# Variants of a minibinder against the phosphatase YfkJ

The target is the low molecular weight protein-tyrosine-phosphatase YfkJ from Bacillus subtilis.

Target sequence: MISVLFVCLGNICRSPMAEAIFRDLAAKKGLEGKIKADSAGIGGWHIGNPPHEGTQEILRREGISFDGMLARQVSEQDLDDFDYIIAMDAENIGSLRSMAGFKNTSHIKRLLDYVEDSDLADVPDPYYTGNFEEVCQLIKTGCEQLLASIQKEKQL

Starting binder sequence: QNFYDLYHDEYREFVRALKHASDSDVEAVVDKLVEIFGEEFLEAVEDIEDPDDRYAYIAAMAIQNEKAMALLREIVREYYRHHGHHHHQ

Here is the predicted structure of the unmutated complex.
């Protein structure tokens, strides 16, 4: 089982959207028995809350389930347990690297690192910008390229 | 307790200030962090190719130590002295 953890600041906007979209893409390719997705936040402010209403609206529009999704905080154990740790921006990466100490972090990358010639390095935080549509488009593209990369690397 | 929960707002200011800081100010912070965490920190930061990722990492390590934070707070003050204060209320 290949495991993917999506990480953003609060685990209510970007990372739950990425988790749900990625899970849906994997299922449509018949990979639900081979790839698992989860998400977590750098901060613990929203622990126990469902995805932000803006993320829920996007997922409902796309026909993608977010049933049972609740925010949680990323732990050091997550850094050992997941094959792929996918952050949304440079600040997330910096925090994850600091949490890892000096262990290997080659499995920790930004989502848009998987997008060749991306105009943006980071997925913006819609908690502050309000622009969930922009985030959705970036996440869709990033998740498509991430899944393709995992399939190639893991020979799926 | 996650340090990020305690210092999130300062962390974001530190990252912004490092992006605009002089090379000597960034080197001072890195030197302090090498004193605290050892040469393993220097190797880790040198392995980061993207400058924005590097600044984010430096700031994330610095919020774990009061002396490193003191240096970053000075850099933030210099940033606002030259660029004006940005109020985010």
């Amino acid at each position: 089982m290949i495991s993917v953890l999506f990480v953003c600041l609060g685990n209510i906007c970007r990372s739950p959207m990425a988790e749900a979209i990625f899970r849906d893409l994997a299922a449509k390719k018949g990979l639900e028995g081979k790839i698992k997705a989860d998400s977590a936040g750098i901060g613990g402010w929203h622990i126990g809350n469902p995805p932000h209403e803006g993320t829920q609206e996007i997922l409902r529009r796309e026909g993608i389930s977010f049933d049972g999704m609740l925010a949680r905080q990323v732990s050091e154990q997550d850094l050992d347990d997941f094959d792929y740790i996918i952050a949304m921006d440079a600040e997330n990466i910096g925090s994850l690297r600091s949490m890892a100490g000096f262990k290997n972090t080659s499995h920790i990358k930004r989502l848009l690192d998987y997008v060749e010639d991306s105009d943006l390095a980071d997925v913006p935080d819609p908690y502050y910008t309000g622009n969930f549509e922009e985030v959705c488009q970036l996440i869709k593209t990033g998740c498509e390229q991430l899944l393709a990369s995992i399939q190639k690397e893991k020979q799926l | 307790q996650n340090f990020y929960d305690l210092y999130h707002d300062e962390y974001r200011e530190f990252v912004r200030a490092l992006k605009h800081a002089s090379d000597s100010d960034v080197e001072a912070v890195v030197d302090k962090l090498v004193e605290i965490f050892g040469e393993e920190f220097l190797e880790a930061v040198e392995d980061i190719e993207d400058p924005d990722d590097r600044y984010a990492y430096i700031a994330a390590m610095a919020i774990q130590n009061e002396k490193a934070m003191a240096l970053l707070r000075e850099i933030v003050r210099e940033y606002y002295r030259h660029h004006g204060h940005h109020h985010h209320q």

All structures and effects on binding described here are computed rather than measured.

## Tyr4→Phe

The Tyr4→Phe variant's predicted grip on the target is far tighter than that of the starting design. In the binder's first helix, Tyr4 lies against the target's Leu9, Ile42, Trp45 and Ser95, whereas phenylalanine keeps only Ile42 and Ser95. The gain therefore does not seem to come from added contact. The two side chains differ by a hydroxyl, which may be costly to bury without a hydrogen-bond partner on this largely nonpolar patch. This design becomes the current lead.

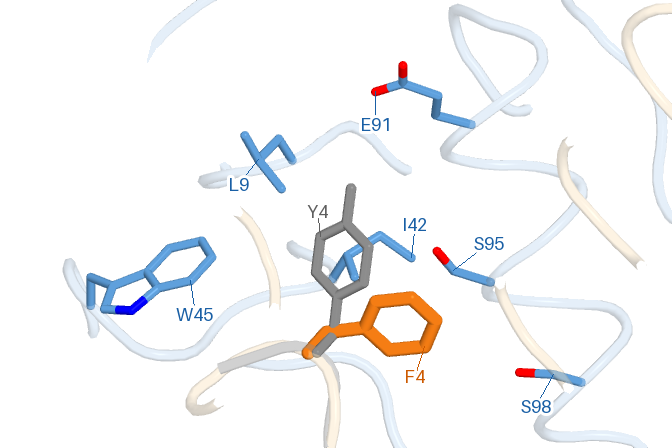
Tyr4→Phe, with the old side chain in gray, the new one in orange, and target residues including Leu9, Ile42, Trp45 and Ser95 in blue. Only one of the repeated predictions is pictured each time, with dashes for its possible hydrogen bonds; some don't hold up in repeat predictions, and the text doesn't count them.

## Asp53→Glu/Tyr57→Lys/Met61→Tyr

According to the prediction, Asp53→Glu/Tyr57→Lys/Met61→Tyr makes the binder much worse at holding the target. In the current lead, these fourth-helix residues supply a salt bridge to target Arg110, packing against Arg97, and packing against Ser98 and Phe102, respectively. The variant cannot be placed reliably, so its contacts are unknown. A lysine beside target Arg97 could be repelled, but no single change can be blamed, and the set is dropped.

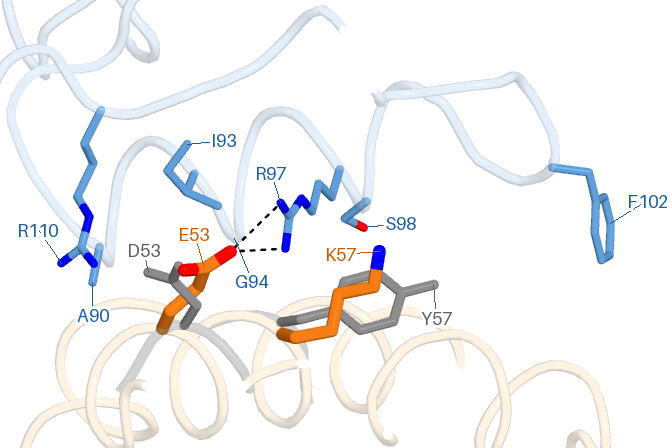
Asp53→Glu and Tyr57→Lys near target Ile93, Arg97, Ser98, Phe102 and Arg110.

## His8→Leu/Val15→Arg/Ala60→Leu

With His8→Leu/Val15→Arg/Ala60→Leu, the binder is expected to hold the target far less firmly. Binder His8 originally rests on target Leu9 and Trp45, Val15 on target Glu91, and Ala60 on target Gly94. An alanine facing a glycine suggests a close approach with little room for leucine. That remains an inference, since the changes come together and yield no trustworthy bound structure. The current lead stands.

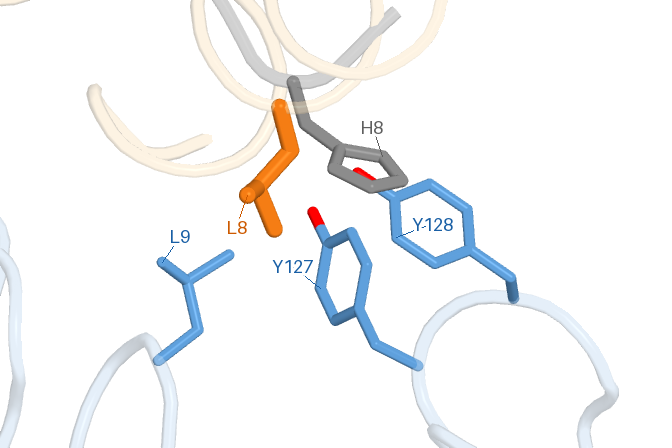
His8→Leu near target Leu9, Tyr127 and Tyr128, with the old binder superimposed on the new pose.

## Glu40→Ser

Relative to the current lead, Glu40→Ser is predicted to bind about the same. This third-helix position touches target Phe102 with either side chain, so its charge appears dispensable. Elsewhere, small gains accompany small losses: the hydrogen bond to target Gln73, for example, passes from binder Asp5 to binder Asn2. The change is not carried forward.

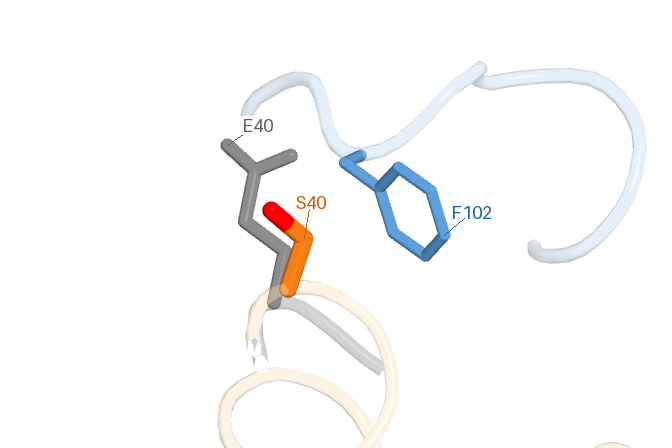
Glu40→Ser beside target Phe102.

## Ile48→Trp

Variant Ile48→Trp is modelled as a severely compromised binder. Ile48 sits in a binder loop against target Arg97. Tryptophan keeps that contact and also reaches target Ile93, but binder Arg12, Val15 and Phe37 lose their packing on target Tyr128, Glu91 and Phe102, respectively. Although some other contacts form, the bulky ring may shift the binder at the expense of the wider interface. Isoleucine is retained.

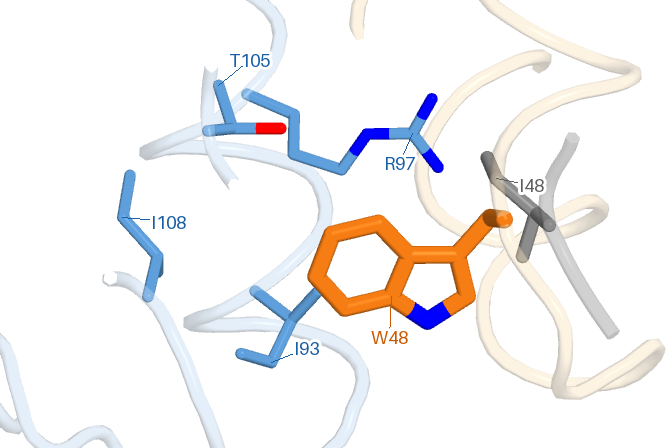
Ile48→Trp with target Ile93, Arg97, Thr105 and Ile108.

## Phe37→Tyr

Following Phe37→Tyr, the complex shows essentially unchanged predicted binding. Either ring at this second-helix position lies against target Phe102, which suggests that the hydroxyl is tolerated but adds little. Binder Gln64 gains a hydrogen bond to target Ser98, while binder Val15 loses contact with target Glu91. The current lead keeps its phenylalanine.

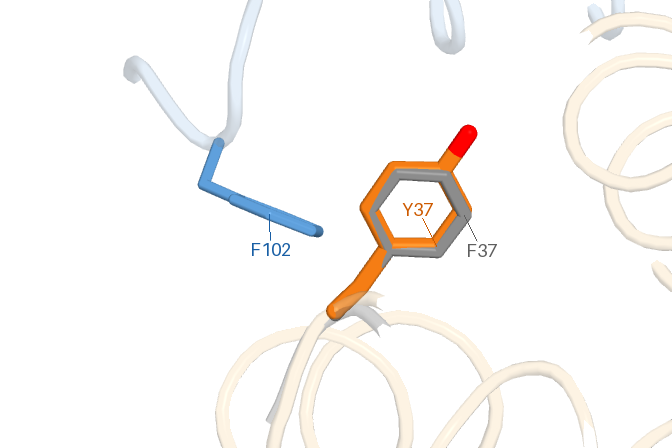
Phe37→Tyr beside target Phe102.

## Phe4→Tyr/Val15→His/Tyr57→Gln

The Phe4→Tyr/Val15→His/Tyr57→Gln variant's computed grip is far looser than the current lead's. Binder position 4 still touches target Ile42 and Ser95, Gln57 still meets target Arg97, and His15 adds a hydrogen bond to target Glu91. Elsewhere, binder Asp5 loses its bond to target Gln73, and binder Asp52 pairs with target Arg110 but approaches the like-charged Asp122. Restoring the hydroxyl at position 4 undoes the earlier favorable change and plausibly contributes, although the other two may share responsibility. None is kept.

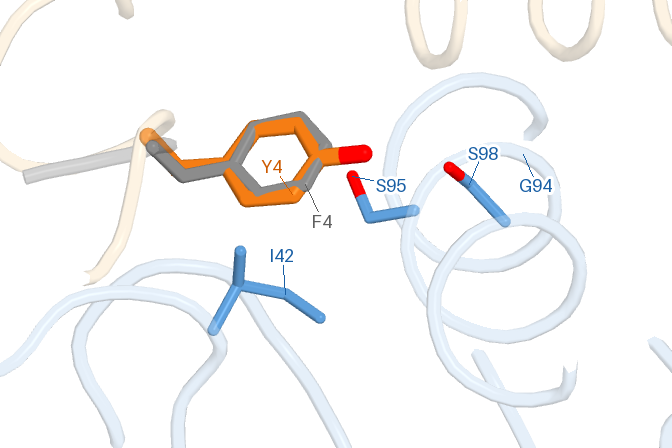
Phe4→Tyr with target Ile42, Gly94, Ser95 and Ser98.

## Glu40→Arg

According to the prediction, Glu40→Arg leaves the binder neither appreciably better nor worse at holding the target. Arginine lies against target Phe102, as glutamate does. Binder Asp53 gains a salt bridge to target Arg97, while the packing of binder Arg12 moves from target Tyr128 to Glu91. With acidic, small polar and basic residues faring alike, position 40 appears permissive. The current lead is unchanged.

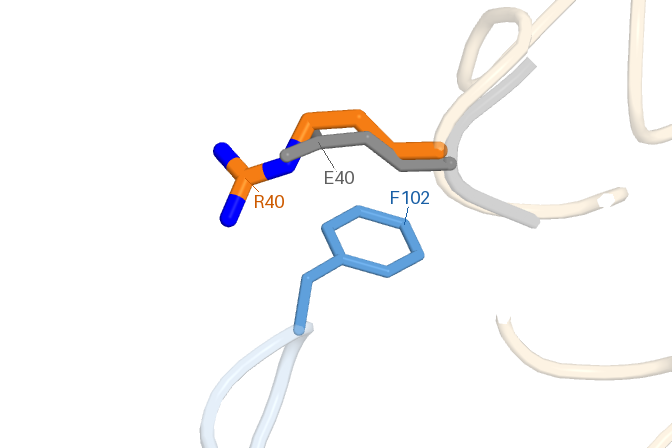
Glu40→Arg beside target Phe102.

## Phe4→Thr/Tyr11→His/Tyr57→Trp

With Phe4→Thr/Tyr11→His/Tyr57→Trp, the modelled binder holds the target much less firmly. Three aromatic contacts are altered at once: binder Phe4 on target Ile42 and Ser95, Tyr57 on target Arg97, and Tyr11, which both lies against target Glu91 and hydrogen-bonds to its backbone. Threonine and histidine may be too short to replace the original rings, but the variant's placement is too uncertain to confirm this. The design is set aside.

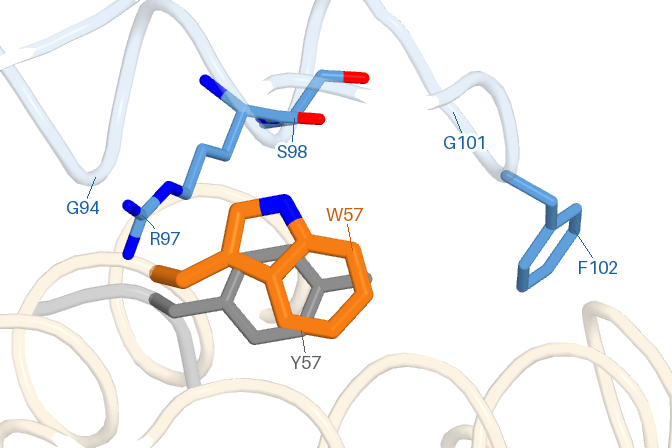
Tyr57→Trp with target Gly94, Arg97, Ser98, Gly101 and Phe102.

## Asp5→Tyr

Relative to the current lead, Asp5→Tyr is expected to bind far worse. From the binder's first helix, Asp5 hydrogen-bonds to target Gln73 and to the backbone of target Gly44. Tyrosine exchanges these bonds for packing on target Gly43 and Trp45, and binder Arg12 ends up near the like-charged target Arg14. This loop region seems to prefer a compact hydrogen-bond acceptor to extra aromatic surface, and aspartate stays.

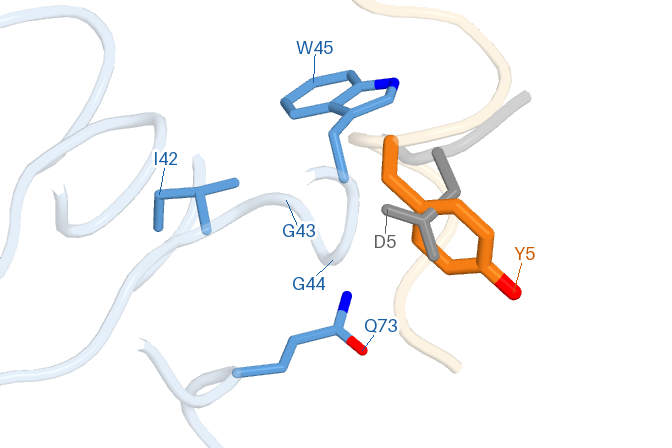
Asp5→Tyr with target Gly43, Gly44, Trp45 and Gln73.

## Asp5→Arg/Arg12→Lys/Ile48→Gln

Variant Asp5→Arg/Arg12→Lys/Ile48→Gln behaves in the prediction as a much poorer binder. It replaces the carboxylate that bonds to target Gly44 and Gln73, the arginine that hydrogen-bonds to and rests on target Tyr128, and the nonpolar side chain against target Arg97. No dependable arrangement of the complex emerges. Losing Asp5 is a plausible cause given the preceding design, though it is not isolated here. The current lead stands.

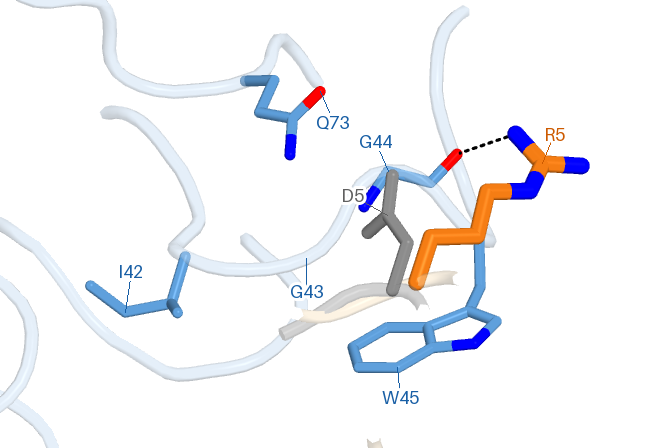
Asp5→Arg with target Gly43, Gly44, Trp45 and Gln73.

## Ala56→Thr/Tyr57→Trp/Ala60→Leu

Following Ala56→Thr/Tyr57→Trp/Ala60→Leu, the complex shows greatly impaired computed binding. In the current lead, Ala56 only grazes target Ala90, Glu91 and Gly94, while Tyr57 meets target Arg97 and Ala60 meets target Gly94. Each change enlarges a side chain where the binder's fourth helix faces a target helix. Crowding is thus a reasonable guess, although there is no reliable pose in which to see it. The changes are discarded.

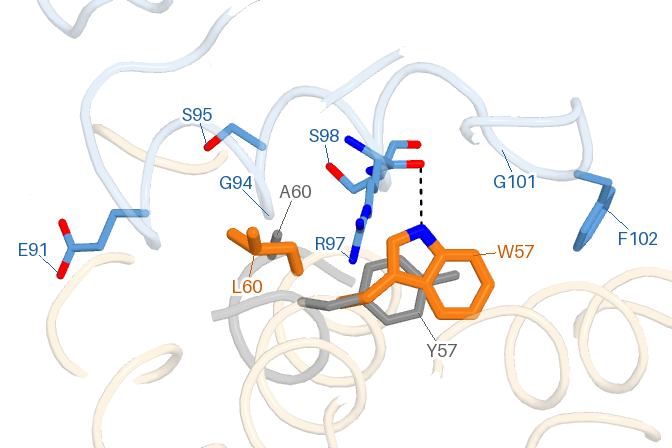
Tyr57→Trp and Ala60→Leu near target Glu91, Gly94, Arg97, Ser98 and Phe102.

## Asp5→Gly

The Asp5→Gly variant's predicted grip is much looser than the current lead's. Glycine scarcely brushes target Gly43 and Trp45 and makes neither of the aspartate's hydrogen bonds. Binder Gln1 and Asn2 form bonds to target Trp45 and Gln73, respectively, without making up the loss. Since both a large and a minimal replacement fare badly, the carboxylate itself probably matters, and glycine may also weaken the helix. Asp5 is retained.

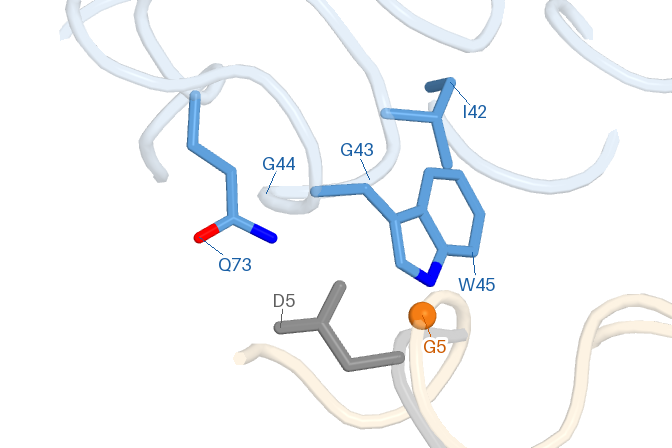
Asp5→Gly with target Gly43, Gly44, Trp45 and Gln73.

## Phe37→Leu/Glu40→Phe/Ile48→Arg

According to the prediction, Phe37→Leu/Glu40→Phe/Ile48→Arg makes the binder far worse at holding the target. Binder Phe37 and Glu40 originally contact target Phe102, and Ile48 contacts target Arg97. The new residues might disturb the fit around Phe102 and bring two positive charges together at Arg97. The bound geometry is too doubtful to distinguish these possibilities, and the design is not adopted.

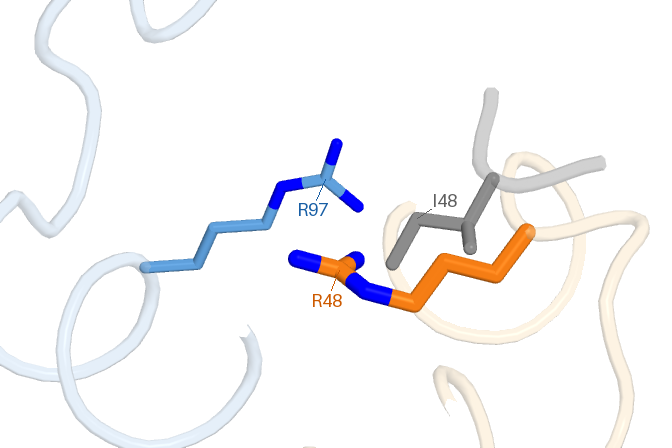
Ile48→Arg beside target Arg97.

## His8→Ile/Val15→Thr/Asp31→Glu

With His8→Ile/Val15→Thr/Asp31→Glu, the binder is predicted to hold the target more firmly. Binder Ile8 covers target Leu9 and Trp45 as histidine does, and its wholly nonpolar side chain may suit them better. Thr15 touches target Glu91 more lightly than valine, and position 31, in the binder's second helix, has no persistent target contact in either form. Binder Tyr11 also gains a hydrogen bond to the backbone of target Ser95, and binder Tyr57 gains contact with target Ser98. The credit cannot be divided, and all three changes enter the current lead.

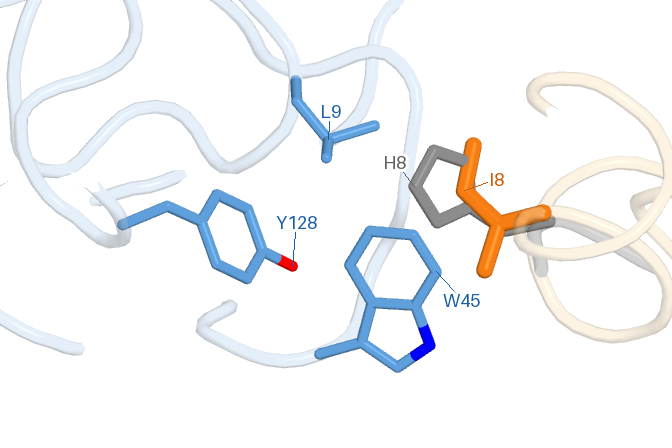
His8→Ile with target Leu9, Trp45 and Tyr128.

## Asp53→Glu

Relative to this updated lead, Asp53→Glu is predicted to bind better. Binder Asp53 touches target Ile93 and forms a salt bridge with Arg110. Glutamate, longer by one methylene, keeps both interactions, adds a salt bridge to target Arg97, and lies against target Ala90 and Arg110. Reaching both arginines apparently outweighs its proximity to the negatively charged target Asp113. The change joins the current lead, and its success suggests that it was not the main liability when combined with Tyr57→Lys/Met61→Tyr.

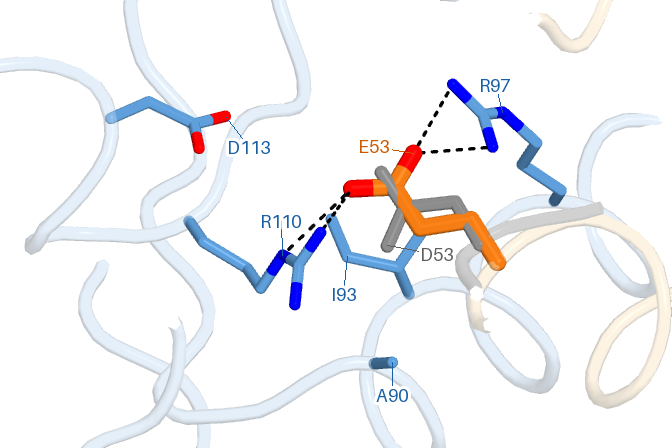
Asp53→Glu with target Ala90, Ile93, Arg97, Arg110 and Asp113.

## Ile48→Trp in the Glu53 background

Variant Ile48→Trp, now built on the lead containing Glu53, is modelled as a weaker binder. Tryptophan again adds target Ile93 to its contact with Arg97, and Arg97 hydrogen-bonds to the backbone of binder Ala44. However, binder Glu53 loses its salt bridge to Arg97, and binder Arg12 and Ala44 lose their packing on target Tyr128 and Phe102. In both backgrounds, the larger ring seems to gain local contact at a cost elsewhere. It is not kept.

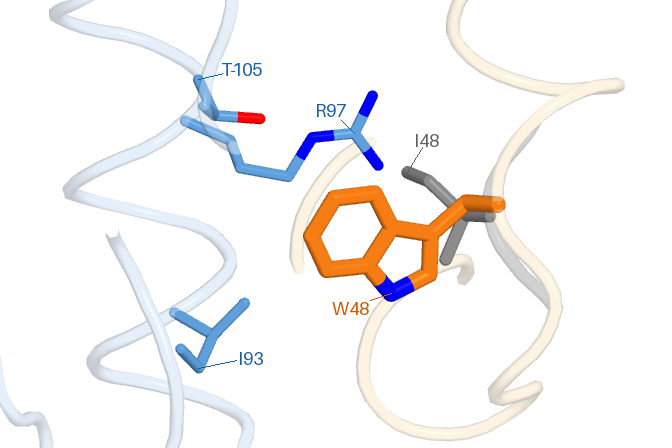
Ile48→Trp with target Ile93, Arg97 and Thr105.

## The resulting design and the target's preferences

The best design overall carries Tyr4→Phe/His8→Ile/Val15→Thr/Asp31→Glu/Asp53→Glu. It is predicted to bind far better than the starting design, and its interface is modelled with confidence.

Final binder sequence: QNFFDLYIDEYREFTRALKHASDSDVEAVVEKLVEIFGEEFLEAVEDIEDPDERYAYIAAMAIQNEKAMALLREIVREYYRHHGHHHHQ

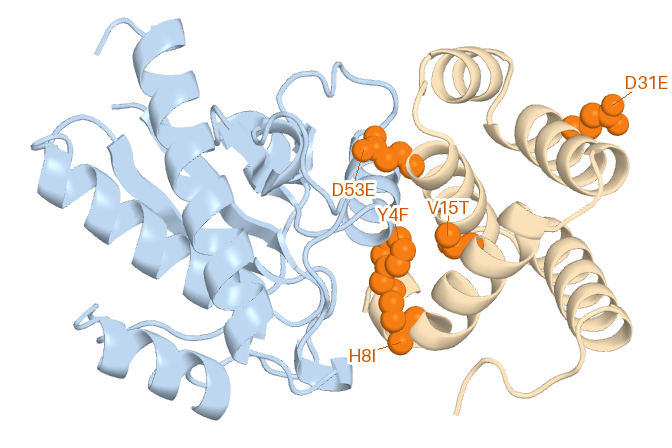
The final complex, with the target in pale blue, the binder in pale orange, and side chains that differ from the start as orange spheres.

Along the binder's first helix, the predictions favor nonpolar packing interspersed with specific hydrogen bonds. Position 4 prefers phenylalanine to tyrosine against target Ile42 and Ser95. Isoleucine at position 8 suits target Leu9 and Trp45, although it is tested only in combination. Position 5 favors aspartate, which bonds to target Gly44 and Gln73. Binder Tyr11 bonds to the backbone of target Glu91 and Ser95, and binder Arg12 engages target Glu91 and Tyr128, though neither is varied alone.

On the other side of the interface, the predictions favor acidic residues facing the target's arginines: binder Asp50 pairs with Arg110, and a glutamate at position 53 reaches both Arg97 and Arg110. Binder Ile48 and Tyr57 lie against target Arg97, while binder Glu40, Phe41, Ala44 and Met61 gather around target Phe102. Position 40 accepts quite different side chains, and nearby position 37 accepts phenylalanine or tyrosine.

The predictions most clearly disfavor tyrosine at binder position 4, the loss of Asp5, and tryptophan at position 48. More tentatively, because the evidence comes from combined changes, they also argue against replacing Tyr57 or enlarging the binder's alanines at positions 56 and 60, which face target Gly94.